A tryptophan, set in a helix beside two leucines, is the landmark of this site on the target, a DUF35 domain-containing protein from Alphaproteobacteria. The site also takes in the target's long N-terminal strand and part of a sheet.

Target sequence: MKISKKIELNYNISFGKMSKWLTGLTEGFALALKCSLCEKVSFPPQKICTCGSYKNSWIKLSGVAEIVTITSGLDGNYGLVKFEGASTLTVVKLNNFKGTETFGKILKSSSQNPSIIITPTEVK

Starting minibinder, 65 residues: DQNVNILITIREDDEGEVTVEVEIKFDKPDEDNYVFLVVVVEKLPDGLLVWIQVGGDLRFYILHN

Computed backbone of the complex, before any changes:
């Protein structure tokens, strides 16, 4: 049985300074962008809000995330989560999850390969 | 502003081995070019479940034979 699928995606991206966000990940910070017009909070940050505005400010989220679902990917466990204070869902790498946890907290990632990683937490 | 083209190729061979190939092309290559991309593939009994996140854009695909 054989599957072969090509998925082509095209984005118009307004580049901004993402180095602040990436550095934040290596420090264990959940830095997000809050739109000045519609107040949506994007994490991962989006320089152009879905409402079309370019006006935004950086905010620091608590780093706590509620697990929506967990999946066993080919290269590790991932979760679909909602970070506290964010308007969006986020795909994250899971660290040290048993599969029954409902909350995680953002964890420092490698400066070589910054990524969004969470570890279990018992925050209520 | 810049256009970014992302091509993701997902294959499962007759032995059930899954491969993911990603090609990213920027219209204006620059040292500050960055796109946040996560591709997660989970095997299902009769197909593949694929999660793709590009920045804040999240998409799901179920691929069947």
């Amino acid at each position: 049985m054989k599957i072969s699928k090509k998925i082509e995606l095209n984005y118009n991206i307004s580049f901004g300074k993402m180095s602040k966000w990436l550095t934040g990940l290596t420090e264990g910070f959940a830095l997000a962008l809050k739109c000045s017009l519609c107040e949506k909070v994007s994490f991962p940050p989006q320089k152009i809000c879905t409402c079309g505005s370019y006006k935004n400010s950086w905010i620091k989220l608590s780093g706590v995330a509620e697990i929506v679902t967990i999946t066993s990917g080919l290269d590790g466990n991932y979760g679909l989560v909602k970070f506290e204070g964010a308007s969006t869902l986020t795909v994250v790498k899971l660290n040290n999850f048993k599969g029954t946890e409902t909350f995680g907290k953002i964890l420092k990632s490698s400066s070589q390969n910054p990524s969004i990683i969470i570890t279990p937490t018992e925050v209520k | 502003d810049q256009n970014v083209n992302i091509l993701i190729t997902i294959r499962e061979d007759d032995e059930g081995e899954v491969t993911v190939e990603v090609e990213i092309k920027f219209d204006k290559p620059d040292e500050d070019n960055y796109v946040f991309l996560v591709v997660v593939v989970e095997k299902l009994p009769d197909g593949l479940l694929v999660w793709i996140q590009v920045g804040g854009d999240l998409r799901f695909y179920i691929l069947h034979n």

Nothing here has been measured at the bench: the structures and all changes in binding are a model's predictions.

The binder's first strand runs antiparallel to target residues I3 to I13, joined to them by backbone hydrogen bonds. Its third and fourth strands meet the target around T71, Y78 and V91, and a loop reaches target W21. Each mutant is made from the baseline, the best design up to that point.

Q2H alters the start of the binder's first strand, where the glutamine pairs its backbone with target I13 and rests against F15. Predicted affinity is essentially unchanged, so the baseline stays. Histidine keeps both contacts, as one might expect when the hydrogen bonding comes from the main chain.

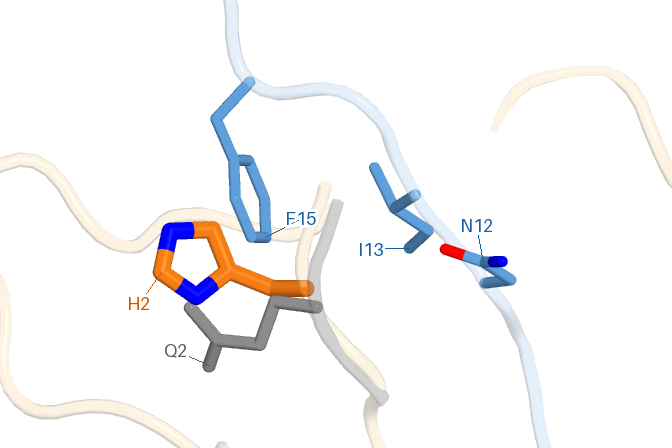
Q2H with target N12, I13 and F15, showing the old side chain in gray, the new one in orange and the target's residues in blue. Here and below, any dashes link polar atoms that lie close in one sampled model; the text goes by what most predictions agree on, which may be fewer bonds.

N3K and I6R come together on the same strand. Binder N3 grazes target Y11 and N12, while I6 pairs with target L9 and leans on Y11. This mutant is predicted to bind far worse. It cannot be placed reliably on the target, so there are no new contacts to read. Added positive charge may suit this lysine-rich target poorly, but neither edit is tested alone.

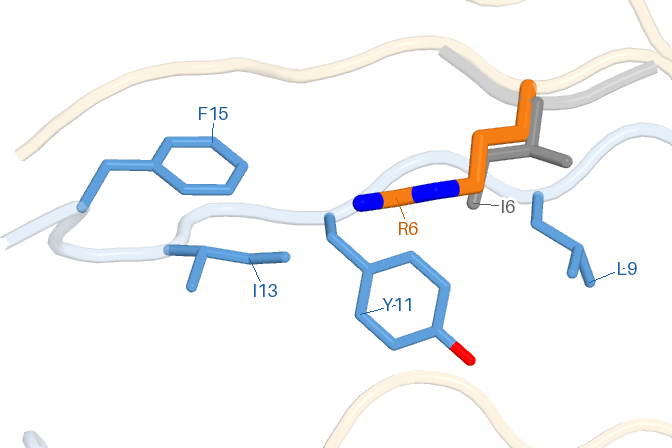
I6R with target L9, Y11, I13 and F15.

W51E is combined with H64W. In the binder's fourth strand, W51 covers target T69, T71, G79, L80 and V91; H64, in the fifth, only brushes target I3. The modelled interaction gets weaker. E51 hardly reaches target T71 and V91, W64 stays peripheral, and binder E42 loses its hydrogen bond to T71. Removing a broad ring from a largely nonpolar patch is the likelier cause, though the edits are not separated.

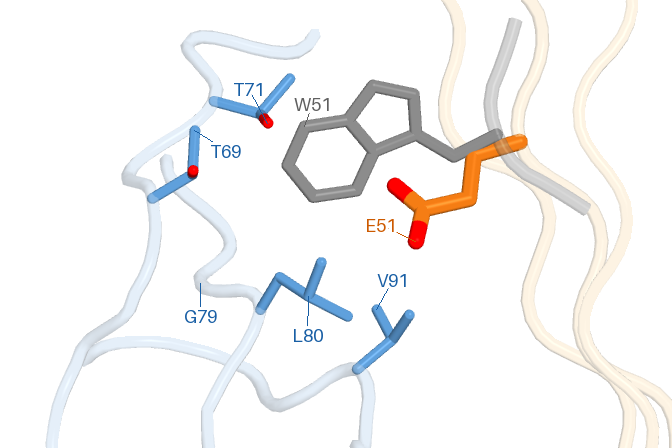
W51E with target T69, T71, G79, L80 and V91.

F26V shrinks a second-strand residue that lies against target F15. The prediction comes out about level, and the edit is not kept. Valine scarcely reaches F15, but binder V35 shifts from target I13 onto that ring, which may compensate.

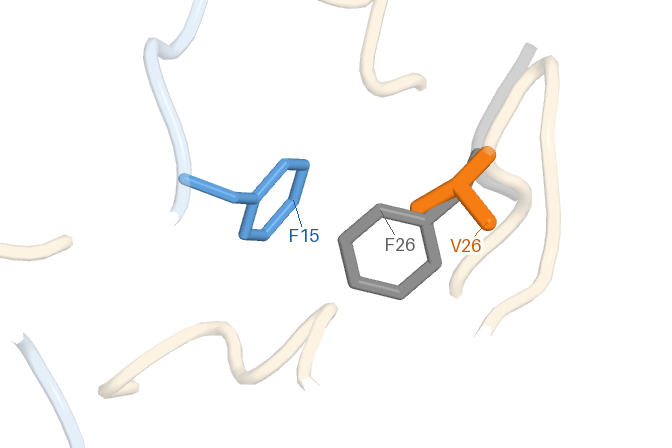
F26V beside target F15.

E12L sits at the far end of the first strand, where the glutamate shares a backbone hydrogen bond with target I3. Predicted affinity increases, and this becomes the baseline. Leucine pairs with the backbone of both K2 and I3 of the target and nestles against them. A nonpolar side chain probably helps fasten this end of the strand pair.

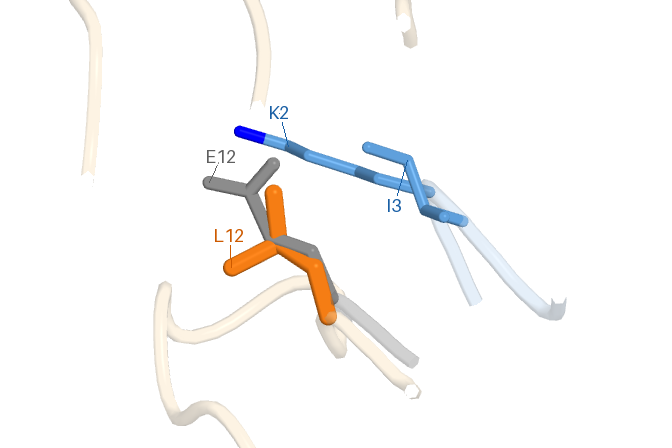
E12L with target K2 and I3.

Next door, R11K changes an arginine that now lies along target M1 and S4. The mutant is predicted to bind about as well, and the baseline holds. Lysine keeps the charge and both contacts, suggesting that the guanidinium group does nothing special here.

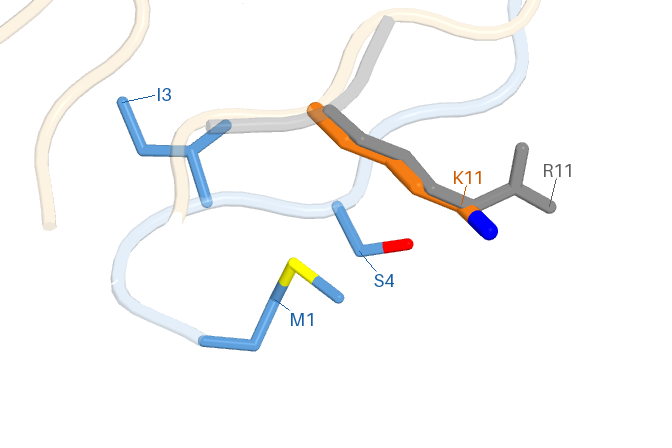
R11K with target M1, I3 and S4.

R11K returns alongside D14E, in the following loop, where the aspartate hydrogen-bonds to the backbone of target M1. The pair comes out ahead in the prediction, and both edits are carried forward. K11 retains target S4, while E14 only skims M1 and K2. Since R11K alone is neutral, D14E seems to matter, by itself or with the lysine. These sparser contacts do not explain the gain.

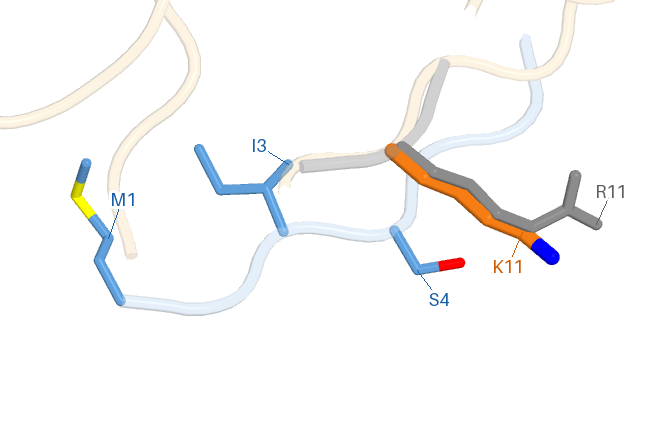
R11K, here part of a double mutant, with target M1, I3 and S4.

E14Q and D46N turn two loop acids into amides. Binder E14 lies at the fringe of target M1 and K2, and D46 has no lasting contact with the target. Predicted affinity decreases sharply. Q14 settles against target K2 and N46 remains clear, so the contacts offer no explanation. Losing two negative charges may reduce longer-range attraction to a basic target.

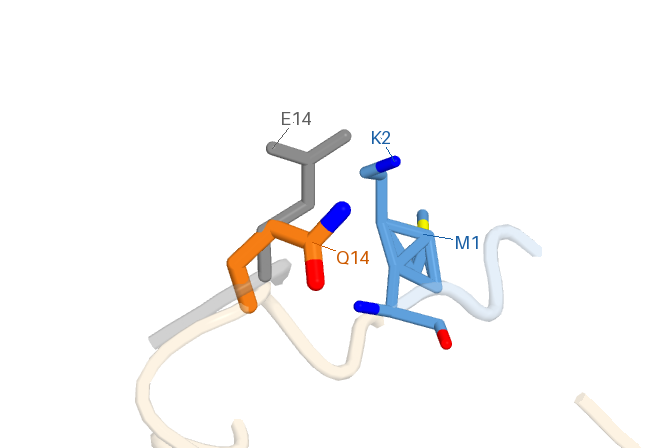
E14Q with target M1 and K2.

I10S changes a first-strand residue paired with target K5, and N65L changes the binder's C-terminal residue, which touches target K2. Together they are predicted to bind much more weakly. S10 keeps the backbone pairing and L65 adds target I3, but binder V41 loses its backbone bond to target L74. Serine has less nonpolar surface and less strand preference than isoleucine, a plausible cost that cannot be separated from N65L.

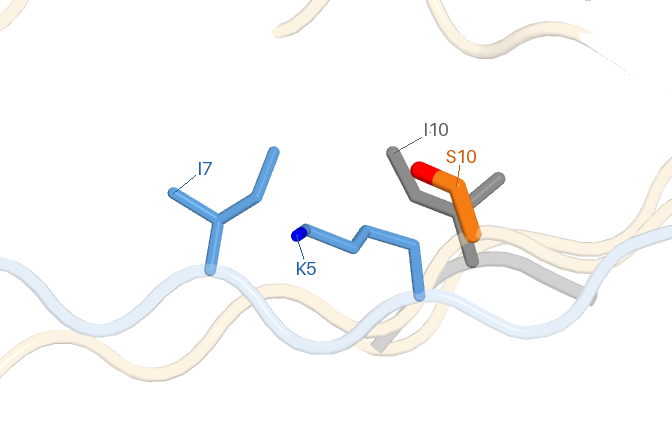
I10S with target K5 and I7.

E42R reverses the charge of a third-strand residue that hydrogen-bonds to target T71 and touches S72. The modelled interaction holds steady, and glutamate stays in the baseline. Arginine also bonds to T71, whose hydroxyl can donate or accept. Added positive charge is evidently not penalized everywhere.

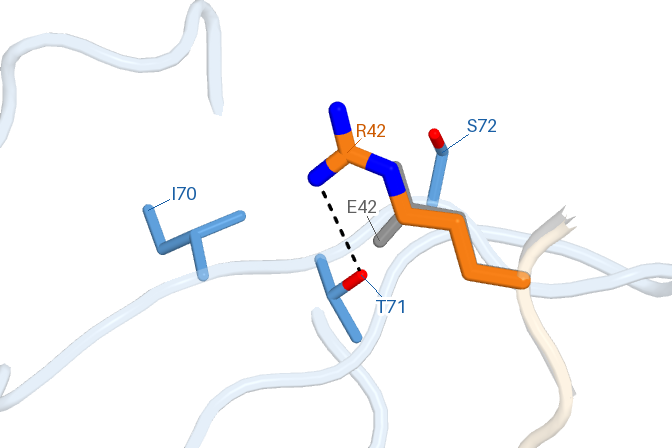
E42R with target I70, T71 and S72.

L49I swaps isomers in the fourth strand, where leucine makes glancing contact with target T71. The mutant comes out behind in the prediction. Isoleucine has no persistent target contact, and binder E42 slips off target S72. Branching nearer the backbone may disturb how the binder's own side chains fit together.

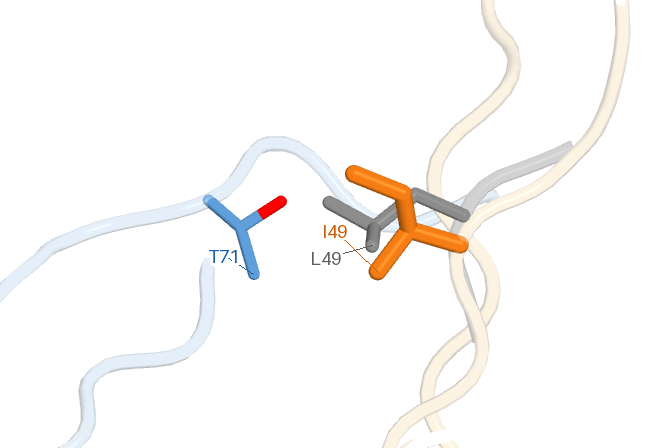
L49I near target T71.

Along the same strand, Q53E replaces a glutamine that sits against target T90 and V91 and hydrogen-bonds to the V91 backbone. The modelled interaction gets much weaker. Glutamate keeps that bond and lies against target P44 and V91, while binder Y34 loses target M18. With the shape so similar, the likely cost is a charge partly shielded from water among nonpolar neighbours.

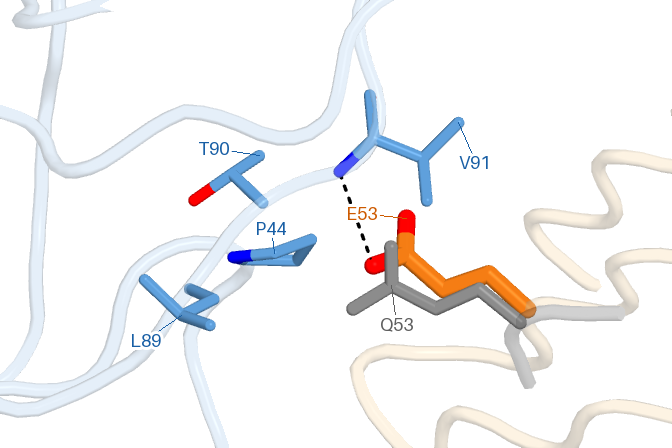
Q53E with target P44, L89, T90 and V91.

Q53N shortens that glutamine, and L12I accompanies it, changing the leucine that pairs with and rests on target I3. Predicted affinity decreases steeply. I12 keeps its contacts, but binder L48 and L63 both lose I3. N53 bonds to target T90 in place of the V91 backbone. Either disturbance could be responsible.

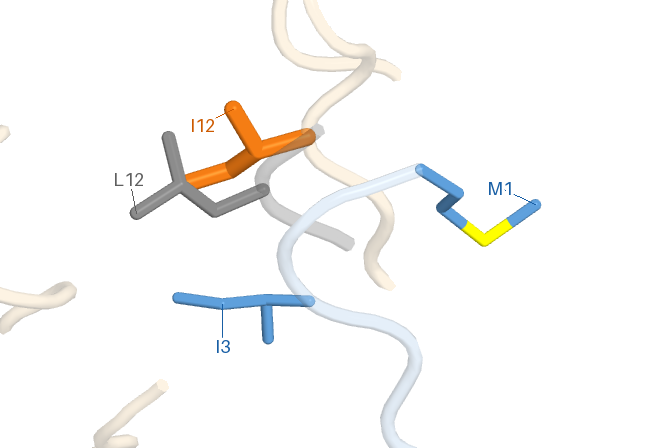
L12I with target M1 and I3.

D1S is paired with L49F. The binder's N-terminal aspartate hydrogen-bonds to target Y54, and L49 is just within reach of target T71. This mutant is predicted to bind far worse. S1 moves to target N12 and S14, while F49 finds no stable partner and binder E42 again loses target S72. The echo of L49I suggests that position 49 prefers leucine, although the lost acid could also contribute.

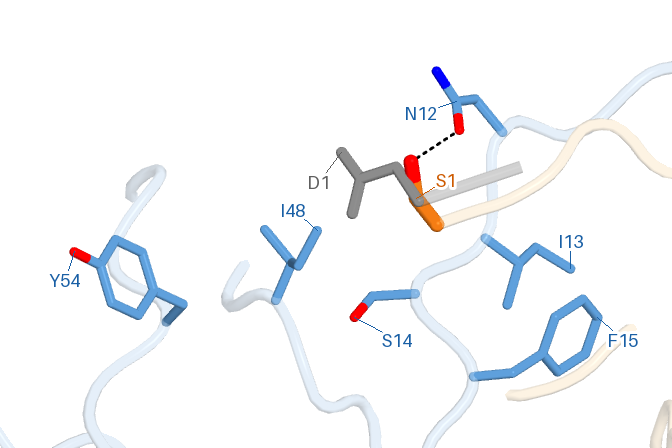
D1S with target N12, S14, Y54 and their neighbours.

F36M alters the binder loop residue lodged against target W21, P44 and I116. It comes out far behind in the prediction. Methionine still reaches W21 and I116 but gives up P44. A flexible chain probably fills this hydrophobic hollow less well than a rigid, flat ring.

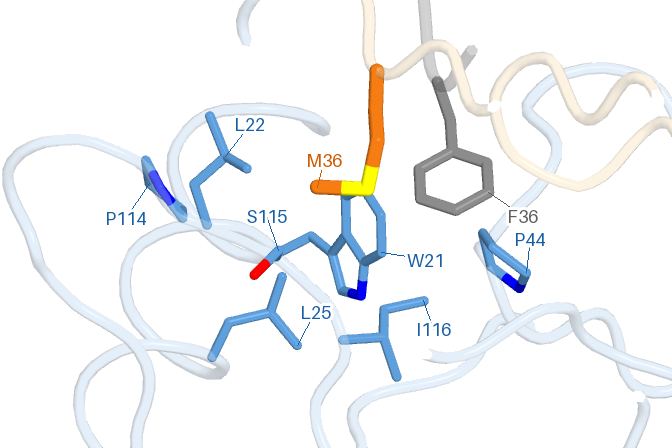
F36M with target W21, L22, L25, P44 and I116.

G55E adds a side chain in the loop after the fourth strand, where glycine makes only faint contact with target P44. The mutant is predicted to bind more tightly and becomes the baseline. Glutamate lies against target I13 and S14 and hydrogen-bonds to the backbone of S14 and F15. Binder N3 gains a bond to target N12, though binder Q2 and F26 let go of F15. Backbone amides are good partners for a carboxylate, and this new anchor probably outweighs the losses.

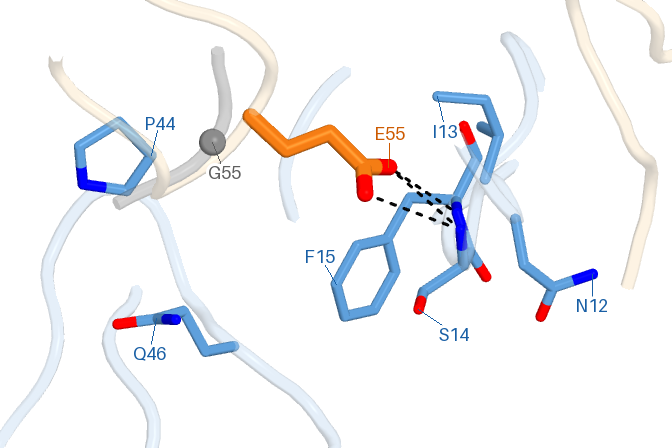
G55E with target I13, S14, F15 and P44.

D1N neutralizes the binder's first side chain, which now rests on target N12. Predicted affinity hardly moves, and the edit is left out. Asparagine hovers loosely near target N12, I13, S14 and K47, so the charge appears dispensable, at least in this baseline.

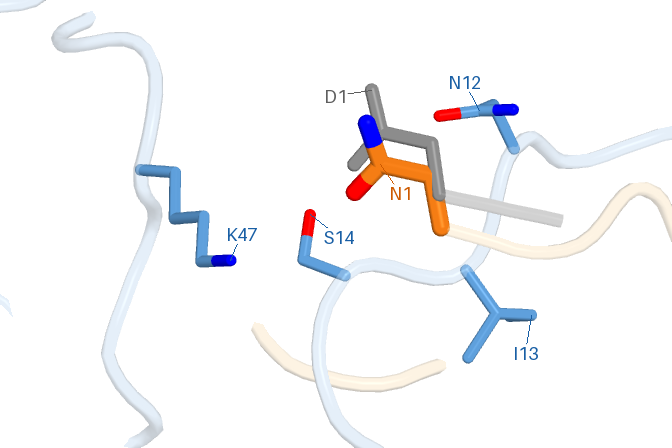
D1N with target N12, I13, S14 and K47.

T9F places a ring in the first strand, where threonine lies against target K6. The mutant is predicted to bind much more weakly. Phenylalanine still touches K6, but contacts shuffle elsewhere: binder V4 and N5 no longer rest on target Y11 and E8, while binder I6 regains Y11. The bulk may strain the strand pairing, though these mixed changes do not clearly explain so large a drop.

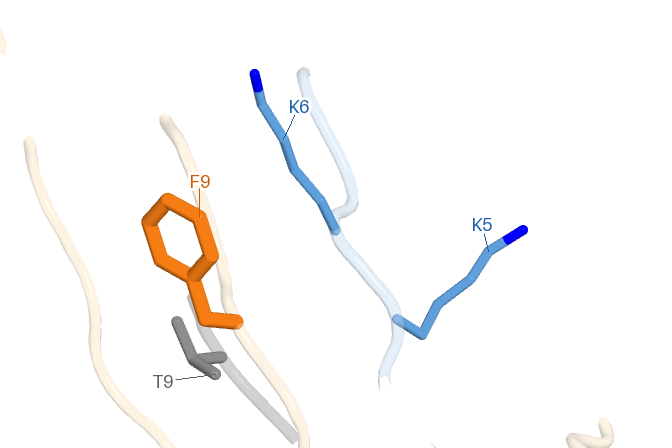
T9F with target K5 and K6.

The best design overall is the G55E mutant, which also carries R11K, E12L and D14E. It is predicted to bind far better than the starting design, and its interface is modelled with confidence.

Final sequence: DQNVNILITIKLDEEGEVTVEVEIKFDKPDEDNYVFLVVVVEKLPDGLLVWIQVEGDLRFYILHN

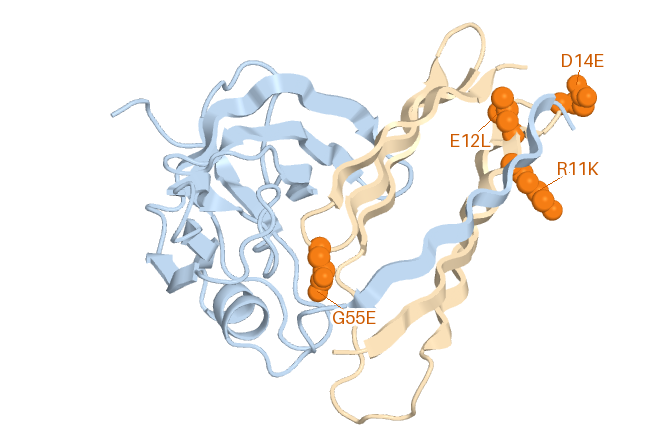
The final complex, with the target in pale blue, the binder in pale orange and the side chains from R11K, E12L, D14E and G55E as orange spheres.

Against this target, the predictions favor a binder strand whose even positions, 2 to 12, pair with the target's N-terminal backbone, ending in a leucine against target K2 and I3. They favor phenylalanine at binder position 36 beside target W21, neutral glutamine at 53 reaching the backbone of target V91, and glutamate at 55 for the backbone of target S14 and F15. Leucine is preferred at 49 despite its slight contact. Paired edits suggest, less firmly, tryptophan at 51 over the target's sheet, isoleucines at 6 and 10, and glutamate at 14.

Binder positions 1, 2, 11, 26 and 42 each tolerate the single edit tried there. The things to avoid are an acid at 53, a bulky ring at 9, a flexible substitute for the ring at 36 and, more tentatively, polar replacements for the first strand's isoleucines or neutralizing the loop acids at 14 and 46 together.